The target is a Knr4/Smi1-like domain-containing protein: MTVDLTLMFERLEHWLAAHAPRIHAELEAGASDADLDALEVATGHRLPAAYRALYGRHLYWGRTFPLDHVPLGHVLHEWLVWQQLEAEFQETQGHTSHPAGAITPQYINLGWIPFLKDWGGNSVGIDLAPGPGGVSGQVITFGRDERDKYVLASSLEDFLQEYLRRLEAGRVTSSLSGDPPGQAEHLALHDASGEPVDTYRTLADLFPGFGASPRR

The starting binder is a nanobody (VHH): EVQLVESGGGLVQPGGSLRLSCAASGRTFSIDIMAWYRQAPGKGRELVAGITYSRRTKYADSVKGRFTISRDNAKNTLYLQMNSLRPEDTAVYYCAANEVGGFFGDVDSEDFYDYWGQGTLVTVSS

Co-folded model of the target and the binder:
Amino acid sequence: MTVDLTLMFERLEHWLAAHAPRIHAELEAGASDADLDALEVATGHRLPAAYRALYGRHLYWGRTFPLDHVPLGHVLHEWLVWQQLEAEFQETQGHTSHPAGAITPQYINLGWIPFLKDWGGNSVGIDLAPGPGGVSGQVITFGRDERDKYVLASSLEDFLQEYLRRLEAGRVTSSLSGDPPGQAEHLALHDASGEPVDTYRTLADLFPGFGASPRR
Amino acid sequence: EVQLVESGGGLVQPGGSLRLSCAASGRTFSIDIMAWYRQAPGKGRELVAGITYSRRTKYADSVKGRFTISRDNAKNTLYLQMNSLRPEDTAVYYCAANEVGGFFGDVDSEDFYDYWGQGTLVTVSS
């Protein structure tokens, strides 16, 4: 079955307009194919169709997702920073993959292309250089503090479909946050008990990768 | 390779309002966090307010409720709406920005910011 990405984005935008209008108002215009081609050239990776479609719809989705969306111009710059650091800071000790073998267990992998981030150096992205037990284009956690890495979905399409399903089922709390309070909308997904969760570490409990809970 | 230019400063009576702007030009796609700093005569430079690309904000205690930071990412412009101005708000106001990937350091520290504007003077006097 082919995922209809246009319909999925329309549903997501409709949900935002109804339930998170401040986030909806901050959506930006889509990136050009030329901008996406330039990212492919610079990184040496072909981007999956869903990744291109995500950024082609809006180059910046703001706080639409469980973490902040990485604007397209920031993706390349962050990748170049990691490229510069690889020679000095690459390590494998203490890095794990969940499930085992799916993600190459290392600190830096230039095949990891982010689309979500926290503000502490941690990301969710597509994995274009998986381990032997993984799938190219799988959605994973990685970054500065992410020593135990998790597959969240087998593809970006699967990740987005599951996220939208949770939003449409009401498994989310929308709140106003900021300093001063009330400046920005924040979306927090619910766990199994109905409690809002909002850290990169808890996403693995909500998005169980290849259909199995990655329990630590 | 990023230039920041402030405008909107001037003379205002206590209780008045001003709106500062900071236009960014050059390699602006790499800008992440932007901030307003100020320096009163004879004092060090202090953070007034900061804002991330996703518009998360932080304010100094002395300006909370009176000042509002905002940004227009499409125009690469930073704003500071200053209301209920007081004589102690008199200072040169500076726009500052850091590049993406600069997650080391403290956003309250001047060393966190890679680029600075020339400043715009705000004078609050009766």
């Amino acid at each position: 079955m082919t995922v209809d990405l246009t319909l999925m984005f329309e549903r997501l935008e409709h949900w935002l307009a109804a339930h998170a209008p401040r986030i909806h108002a901050e959506l930006e215009a889509g990136a050009s194919d030329a901008d996406l081609d330039a990212l492919e050239v610079a990184t040496g990776h072909r981007l999956p169709a869903a990744y291109r479609a995500l950024y082609g719809r809006h180059l910046y989705w703001g706080r639409t997702f469980p973490l902040d969306h990485v604007p397209l111009g920031h993706v390349l710059h962050e990748w170049l920073v990691w490229q510069q650091l690889e020679a000095e800071f690459q390590e494998t000790q203490g890095h794990t993959s969940h499930p085992a073998g799916a993600i190459t267990p290392q600190y830096i992998n230039l095949g990891w292309i982010p689309f979500l981030k926290d503000w502490g150096g941690n990301s969710v992205g597509i994995d274009l250089a998986p381990g032997p037990g993984g799938v190219s284009g799988q959605v994973i956690t990685f970054g500065r503090d992410e020593r135990d890495k998790y597959v969240l979905a087998s593809s970006l399409e699967d990740f987005l479909q599951e996220y939208l399903r949770r939003l449409e089922a009401g498994r989310v709390t929308s709140s106003l946050s900021g300093d001063p309070p009330g400046q920005a909308e924040h979306l927090a997904l619910h766990d199994a008990s109905g409690e809002p969760v909002d850290t990169y570490r808890t996403l693995a409990d909500l998005f169980p990768g290849f259909g199995a809970s990655p329990r630590r | 390779e990023v230039q920041l230019v402030e405008s909107g400063g001037g003379l205002v009576q206590p209780g008045g309002s001003l709106r500062l702007s900071c236009a960014a030009s050059g390699r602006t796609f790499s800008i992440d966090i932007m901030a307003w700093y100020r320096q009163a005569p004879g004092k060090g430079r202090e953070l007034v307010a900061g804002i991330t690309y996703s518009r998360r904000t932080k304010y100094a205690d002395s300006v909370k409720g009176r000042f509002t930071i905002s940004r227009d990412n499409a125009k690469n412009t930073l704003y500071l709406q200053m209301n209920s101005l007081r004589p102690e708000d008199t200072a040169v106001y500076y726009c500052a920005a850091n590049e993406v990937g600069g997650f080391f350091g403290d956003v309250d520290s001047e060393d966190f910011y890679d680029y600075w504007g020339q400043g715009t003077l705000v004078t609050v006097s009766s």

The site includes the target's helical residues G73, H74, H77 and E78, strand residue K117, and loop residues such as E28, R63, W119, R144 and D179. Numbering runs sequentially along each chain, without an antibody scheme, and every substitution is in the binder. All structures here are computed, so every effect on binding is a prediction rather than a measurement.

Q: How does T57->N + V107->I compare with the start?

A: It outperforms the start in silico and becomes the running best. In CDR2, T57 hydrogen-bonds to the backbone of target D179, whereas N57 only grazes that residue. Position 107 in CDR3 has no lasting contact either way, so the contacts do not explain the gain.

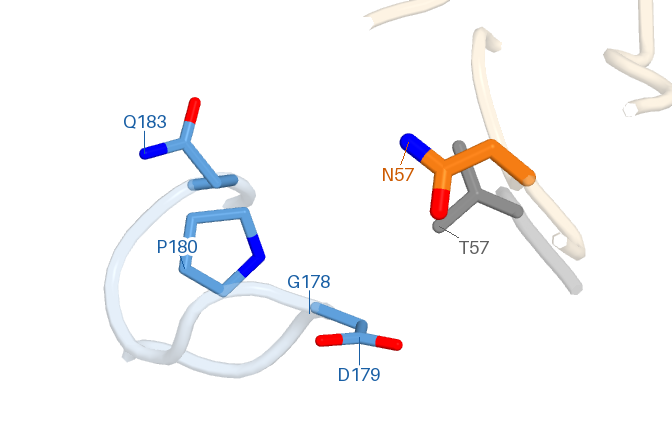
T57->N is shown near target D179 and P180, with the old side chain gray, the new one orange and target residues blue. Dashes in these pictures mark polar contacts in a single prediction; only those that persist from model to model count as bonds in the text.

Q: What does E99->D in CDR3 do?

A: Predicted affinity is about the same, and the running best stays. E99 hydrogen-bonds to target H77 and rests against it. The shorter aspartate hardly reaches H77, at no evident cost here.

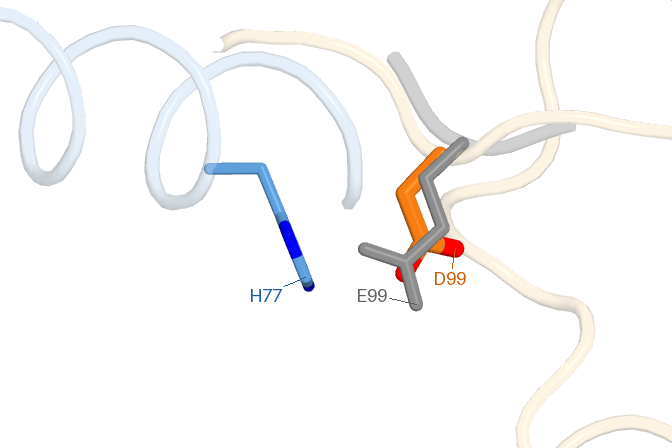
E99->D is shown beside target H77.

Q: How does S30->D + Y59->W fare?

A: It is inferior by the score and is dropped. Position 30 in CDR1 still leans on target H77, while W59 in CDR2 turns a marginal contact with target D179 into packing and a hydrogen bond to its backbone. Binder E99 loses its hydrogen bond to H77, but E99->D gives that up harmlessly, so the cause is unclear.

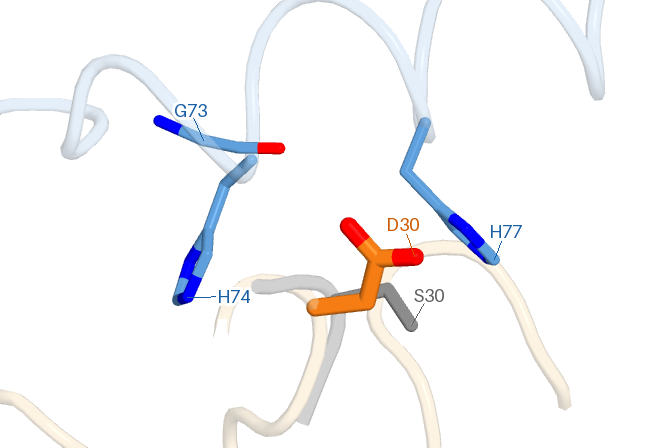
S30->D is shown with target G73, H74 and H77.

Q: What happens with F29->S + E99->D?

A: The mutant is about level in silico and is not kept. Serine gives up most of the CDR1 phenylalanine's contact with target G73, and D99 again only brushes target H77. The ring at 29 therefore seems dispensable.

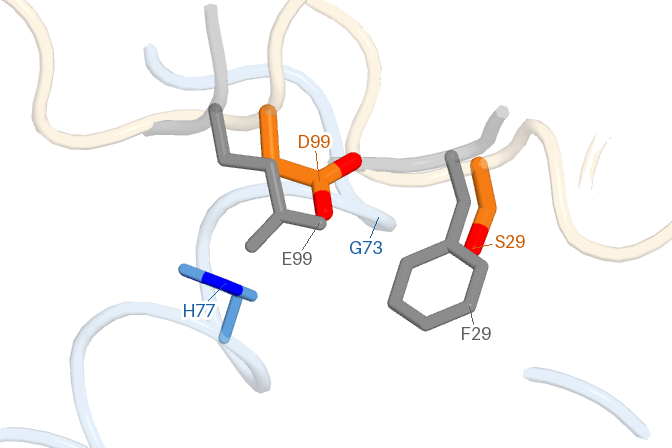
F29->S + E99->D is shown with target G73 and H77.

Q: And F29->S + V100->L?

A: Predicted affinity is lower. In CDR3, V100 nestles against target H74, H77 and E78, and its backbone hydrogen-bonds to H77. Leucine retains only the packing against H77. Since F29->S is tolerated in the previous mutant, a poor fit of the longer leucine is the likelier cause.

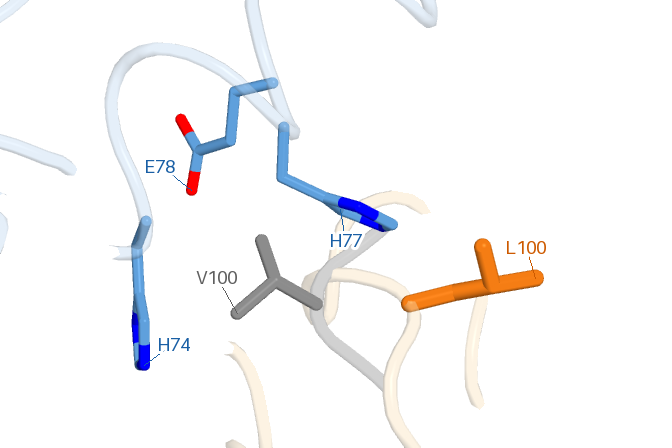
V100->L is shown with target H74, H77 and E78.

Q: What follows from R56->Y + V100->N?

A: This mutant underperforms in silico. Position 56 in CDR2 lies against target W119 with either side chain, but N100 keeps just a trace of valine's contact with the target helix. A polar amide may suit that spot poorly, although the two substitutions are not separated.

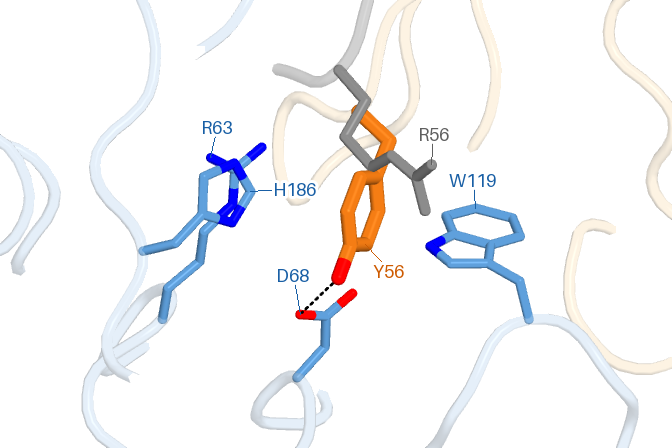
R56->Y is shown with target R63, D68 and W119.

Q: How does G102->A in CDR3 compare?

A: It is superior by the score and is carried forward. Glycine has no stable contact, while alanine lightly touches target V81, W82 and G121. The added methyl may fill a little space or restrain the loop, apparently outweighing the lost salt bridge between binder D32 and target K117.

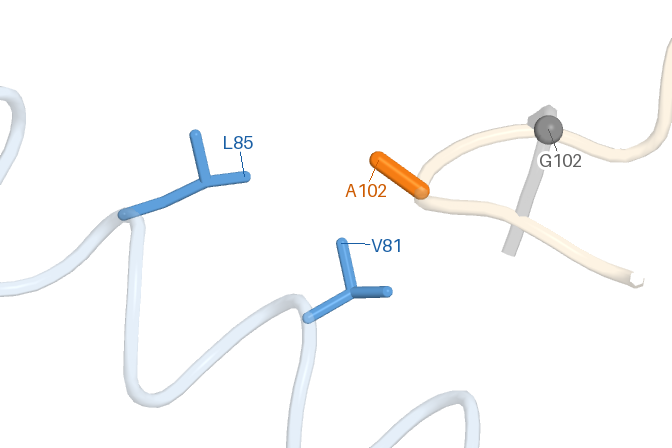
G102->A is shown near target V81 and L85, with the old binder laid onto the new pose.

Q: What does I31->S + S54->I do?

A: Predicted affinity is far lower. In the running best, the backbone of I31 in CDR1 hydrogen-bonds to target H74, and S54 in CDR2 bonds to target R63 and D68. The mutant cannot be placed reliably. Losing the small hydroxyl side chain at 54 could matter, but either substitution may be responsible.

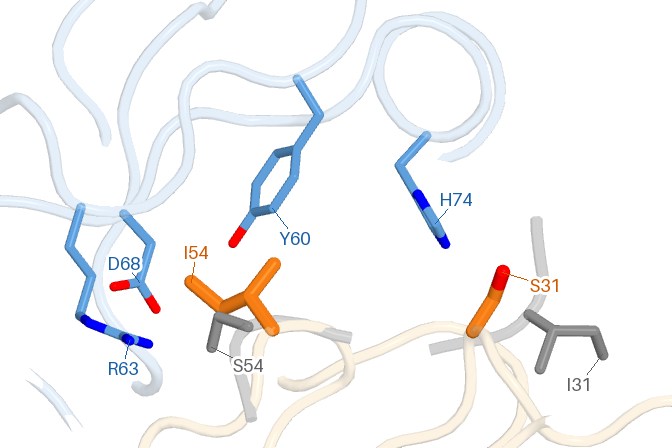
I31->S + S54->I is shown with target Y60, R63, D68 and H74.

Q: How does R55->E + F103->Y fare?

A: It underperforms by a wide margin in silico. Beforehand, R55 in CDR2 skims target E26 and R63, and F103 in CDR3 rests on target R144. Afterward, no dependable pose emerges. Repulsion from E26 and a poorly accommodated tyrosine hydroxyl are both possible causes.

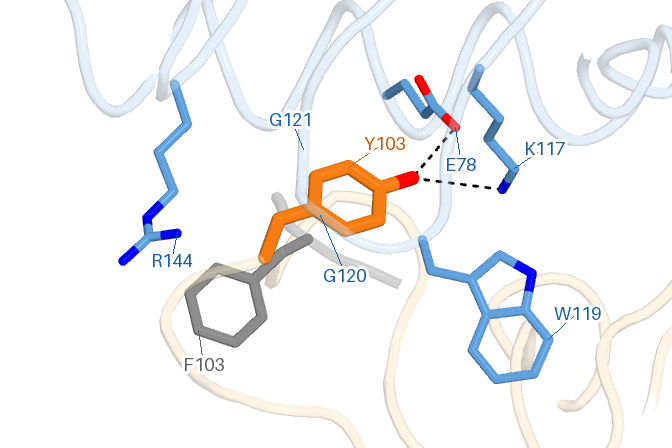
F103->Y is shown with target W119, G120, G121 and R144.

Q: What about S54->M + Y59->M, both in CDR2?

A: The mutant is far inferior by the score. It replaces the serine bonded to target R63 and D68 and a tyrosine at the edge of target D179, and its placement is uncertain. Bulk at 54 is again a suspect, though not an isolated one.

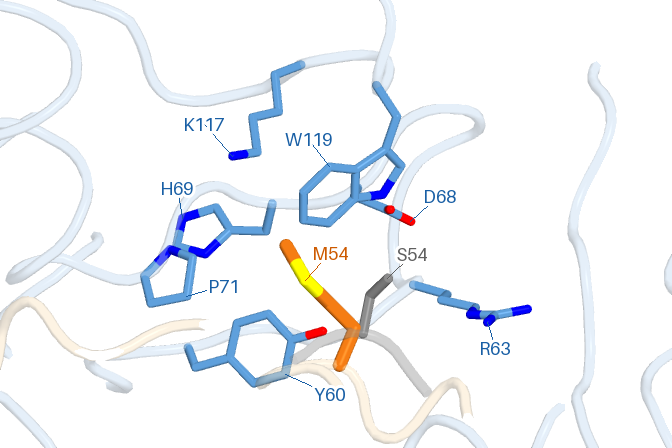
S54->M is shown with target Y60, R63 and D68.

Q: What results from F29->S + F104->M?

A: Predicted affinity is higher, and this becomes the running best. In CDR3, F104 scarcely meets target W119, whereas M104 packs against it and forms a backbone-to-backbone hydrogen bond. The backbones of binder G101 and A102 gain bonds to target K117 and G121, respectively, and V100 trades target E78 for W119. S29 again loosens contact with target G73. Flexible methionine plausibly lets CDR3 settle closer, although it is not tested alone.

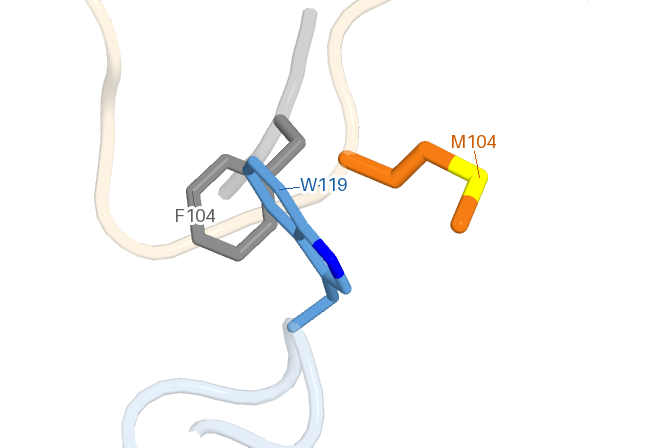
F104->M is shown with target W119, with the old binder laid onto the new pose.

Q: What does E99->D do in this background?

A: It underperforms in silico. Both acids contact target H77, but the mutant loses V100's contact with target W119 and the backbone bonds of binder G101 and A102. A previously neutral substitution now has a cost, perhaps because glutamate supports the new CDR3 arrangement.

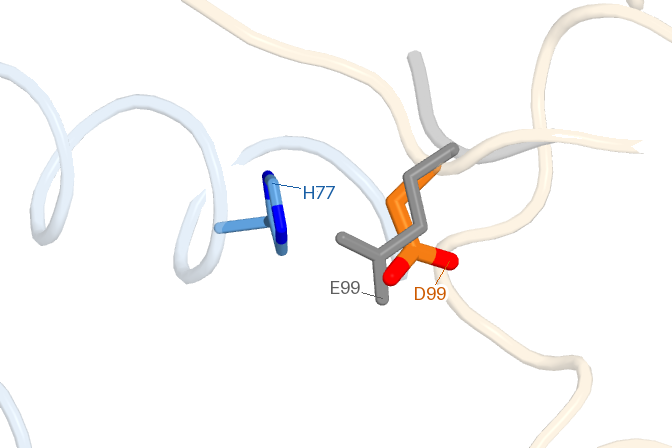
E99->D is shown next to target H77.

Q: How does S29->T + S54->R compare?

A: By the score, it is far inferior. Both serines make only light contacts in the running best, S29 with target G73 and H74, and S54 with target E26, Y60 and R63. The mutant has no trustworthy pose. As with isoleucine and methionine, position 54 may lack room for arginine.

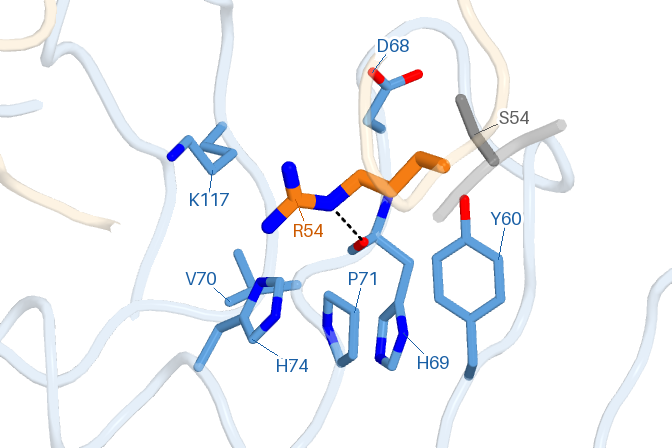
S54->R is shown with target Y60, D68 and P71.

Q: What happens with S30->V + E99->D?

A: Predicted affinity is much lower. Both positions still touch target H77, but binder V100 leaves target W119 and G101 loses its bond to target K117, which pairs with binder D32 again. The drop exceeds that of E99->D alone, suggesting that branched valine at 30 adds a penalty.

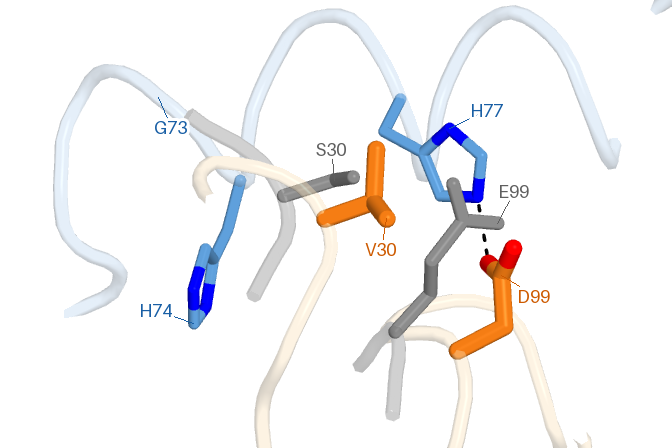
S30->V + E99->D is shown with target G73, H74 and H77.

Q: What does T52->S in CDR2 do?

A: It greatly underperforms in silico. T52 has no persistent target contact. With serine, the binder shifts, bringing its S52 and I33 against target W119, while CDR3 loses the V100 contact with W119 and its bonds to target K117 and G121. Threonine's methyl may help maintain the binder's shape.

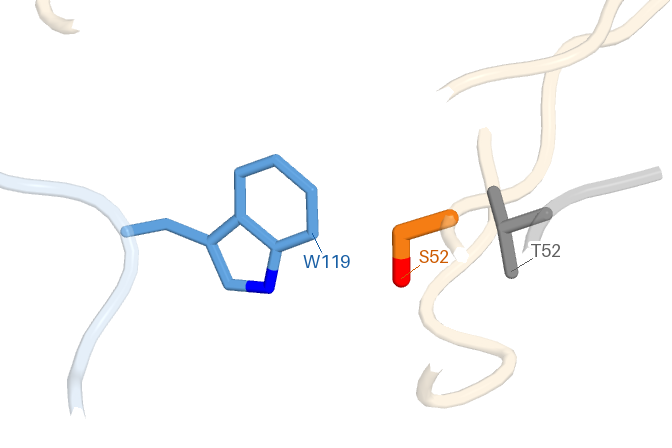
T52->S is shown beside target W119.

Q: How does N57->H + E99->L fare?

A: It is far inferior by the score. H57 gains a hydrogen bond to the backbone of target D179, but L99 nearly loses touch with target H77. Binder residues 100 to 102 also lose their holds on target W119, K117 and G121, which probably outweighs the new bond.

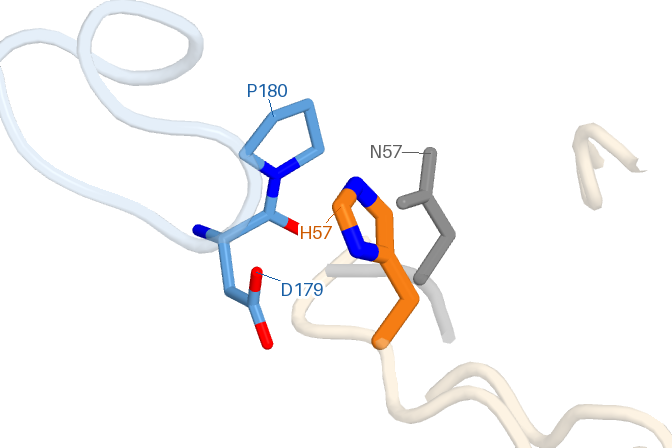
N57->H is shown with target D179 and P180.

The overall best carries F29->S + T57->N + G102->A + F104->M + V107->I. Its predicted affinity is far higher than the start's, and its interface is modeled with moderate confidence.

Its sequence is: EVQLVESGGGLVQPGGSLRLSCAASGRTSSIDIMAWYRQAPGKGRELVAGITYSRRNKYADSVKGRFTISRDNAKNTLYLQMNSLRPEDTAVYYCAANEVGAFMGDIDSEDFYDYWGQGTLVTVSS

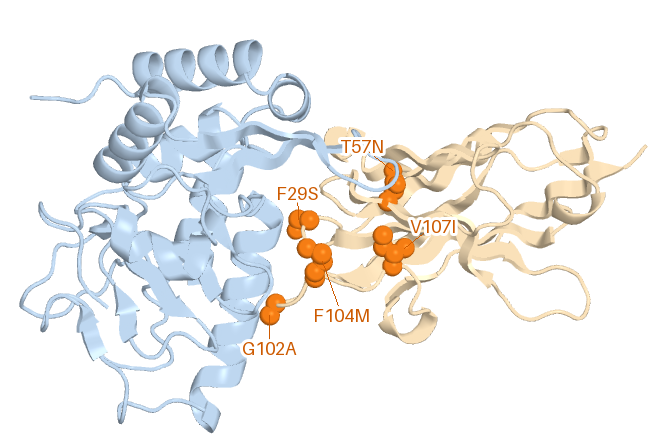
The final complex is shown with the target pale blue, the binder pale orange and the side chains that differ from the start as orange spheres.

Against this target, the predictions favor a CDR3 that spans the H74 and H77 helix and the W119 loop. That means glutamate at 99 against H77, compact hydrophobic valine at 100, and small G101 and A102 offering backbone bonds to target K117 and G121. Aromatic F103 covers target G120 and R144, and flexible M104 lies along W119. Outside CDR3, binder S30, the I31 backbone and D32 engage the helix, Y53 sets its ring against target Y60, P71 and H74, and both Y53 and framework N73 hydrogen-bond to target E28.

The predictions also favor keeping threonine at binder position 52, while a ring at 29 appears unnecessary. Paired substitutions argue, less directly, against enlarging S54, replacing S30 or V100, or combining an acid at 55 with tyrosine at 103. Above all, they disfavor gaining contacts elsewhere at the expense of CDR3's hold on target K117, W119 and G121.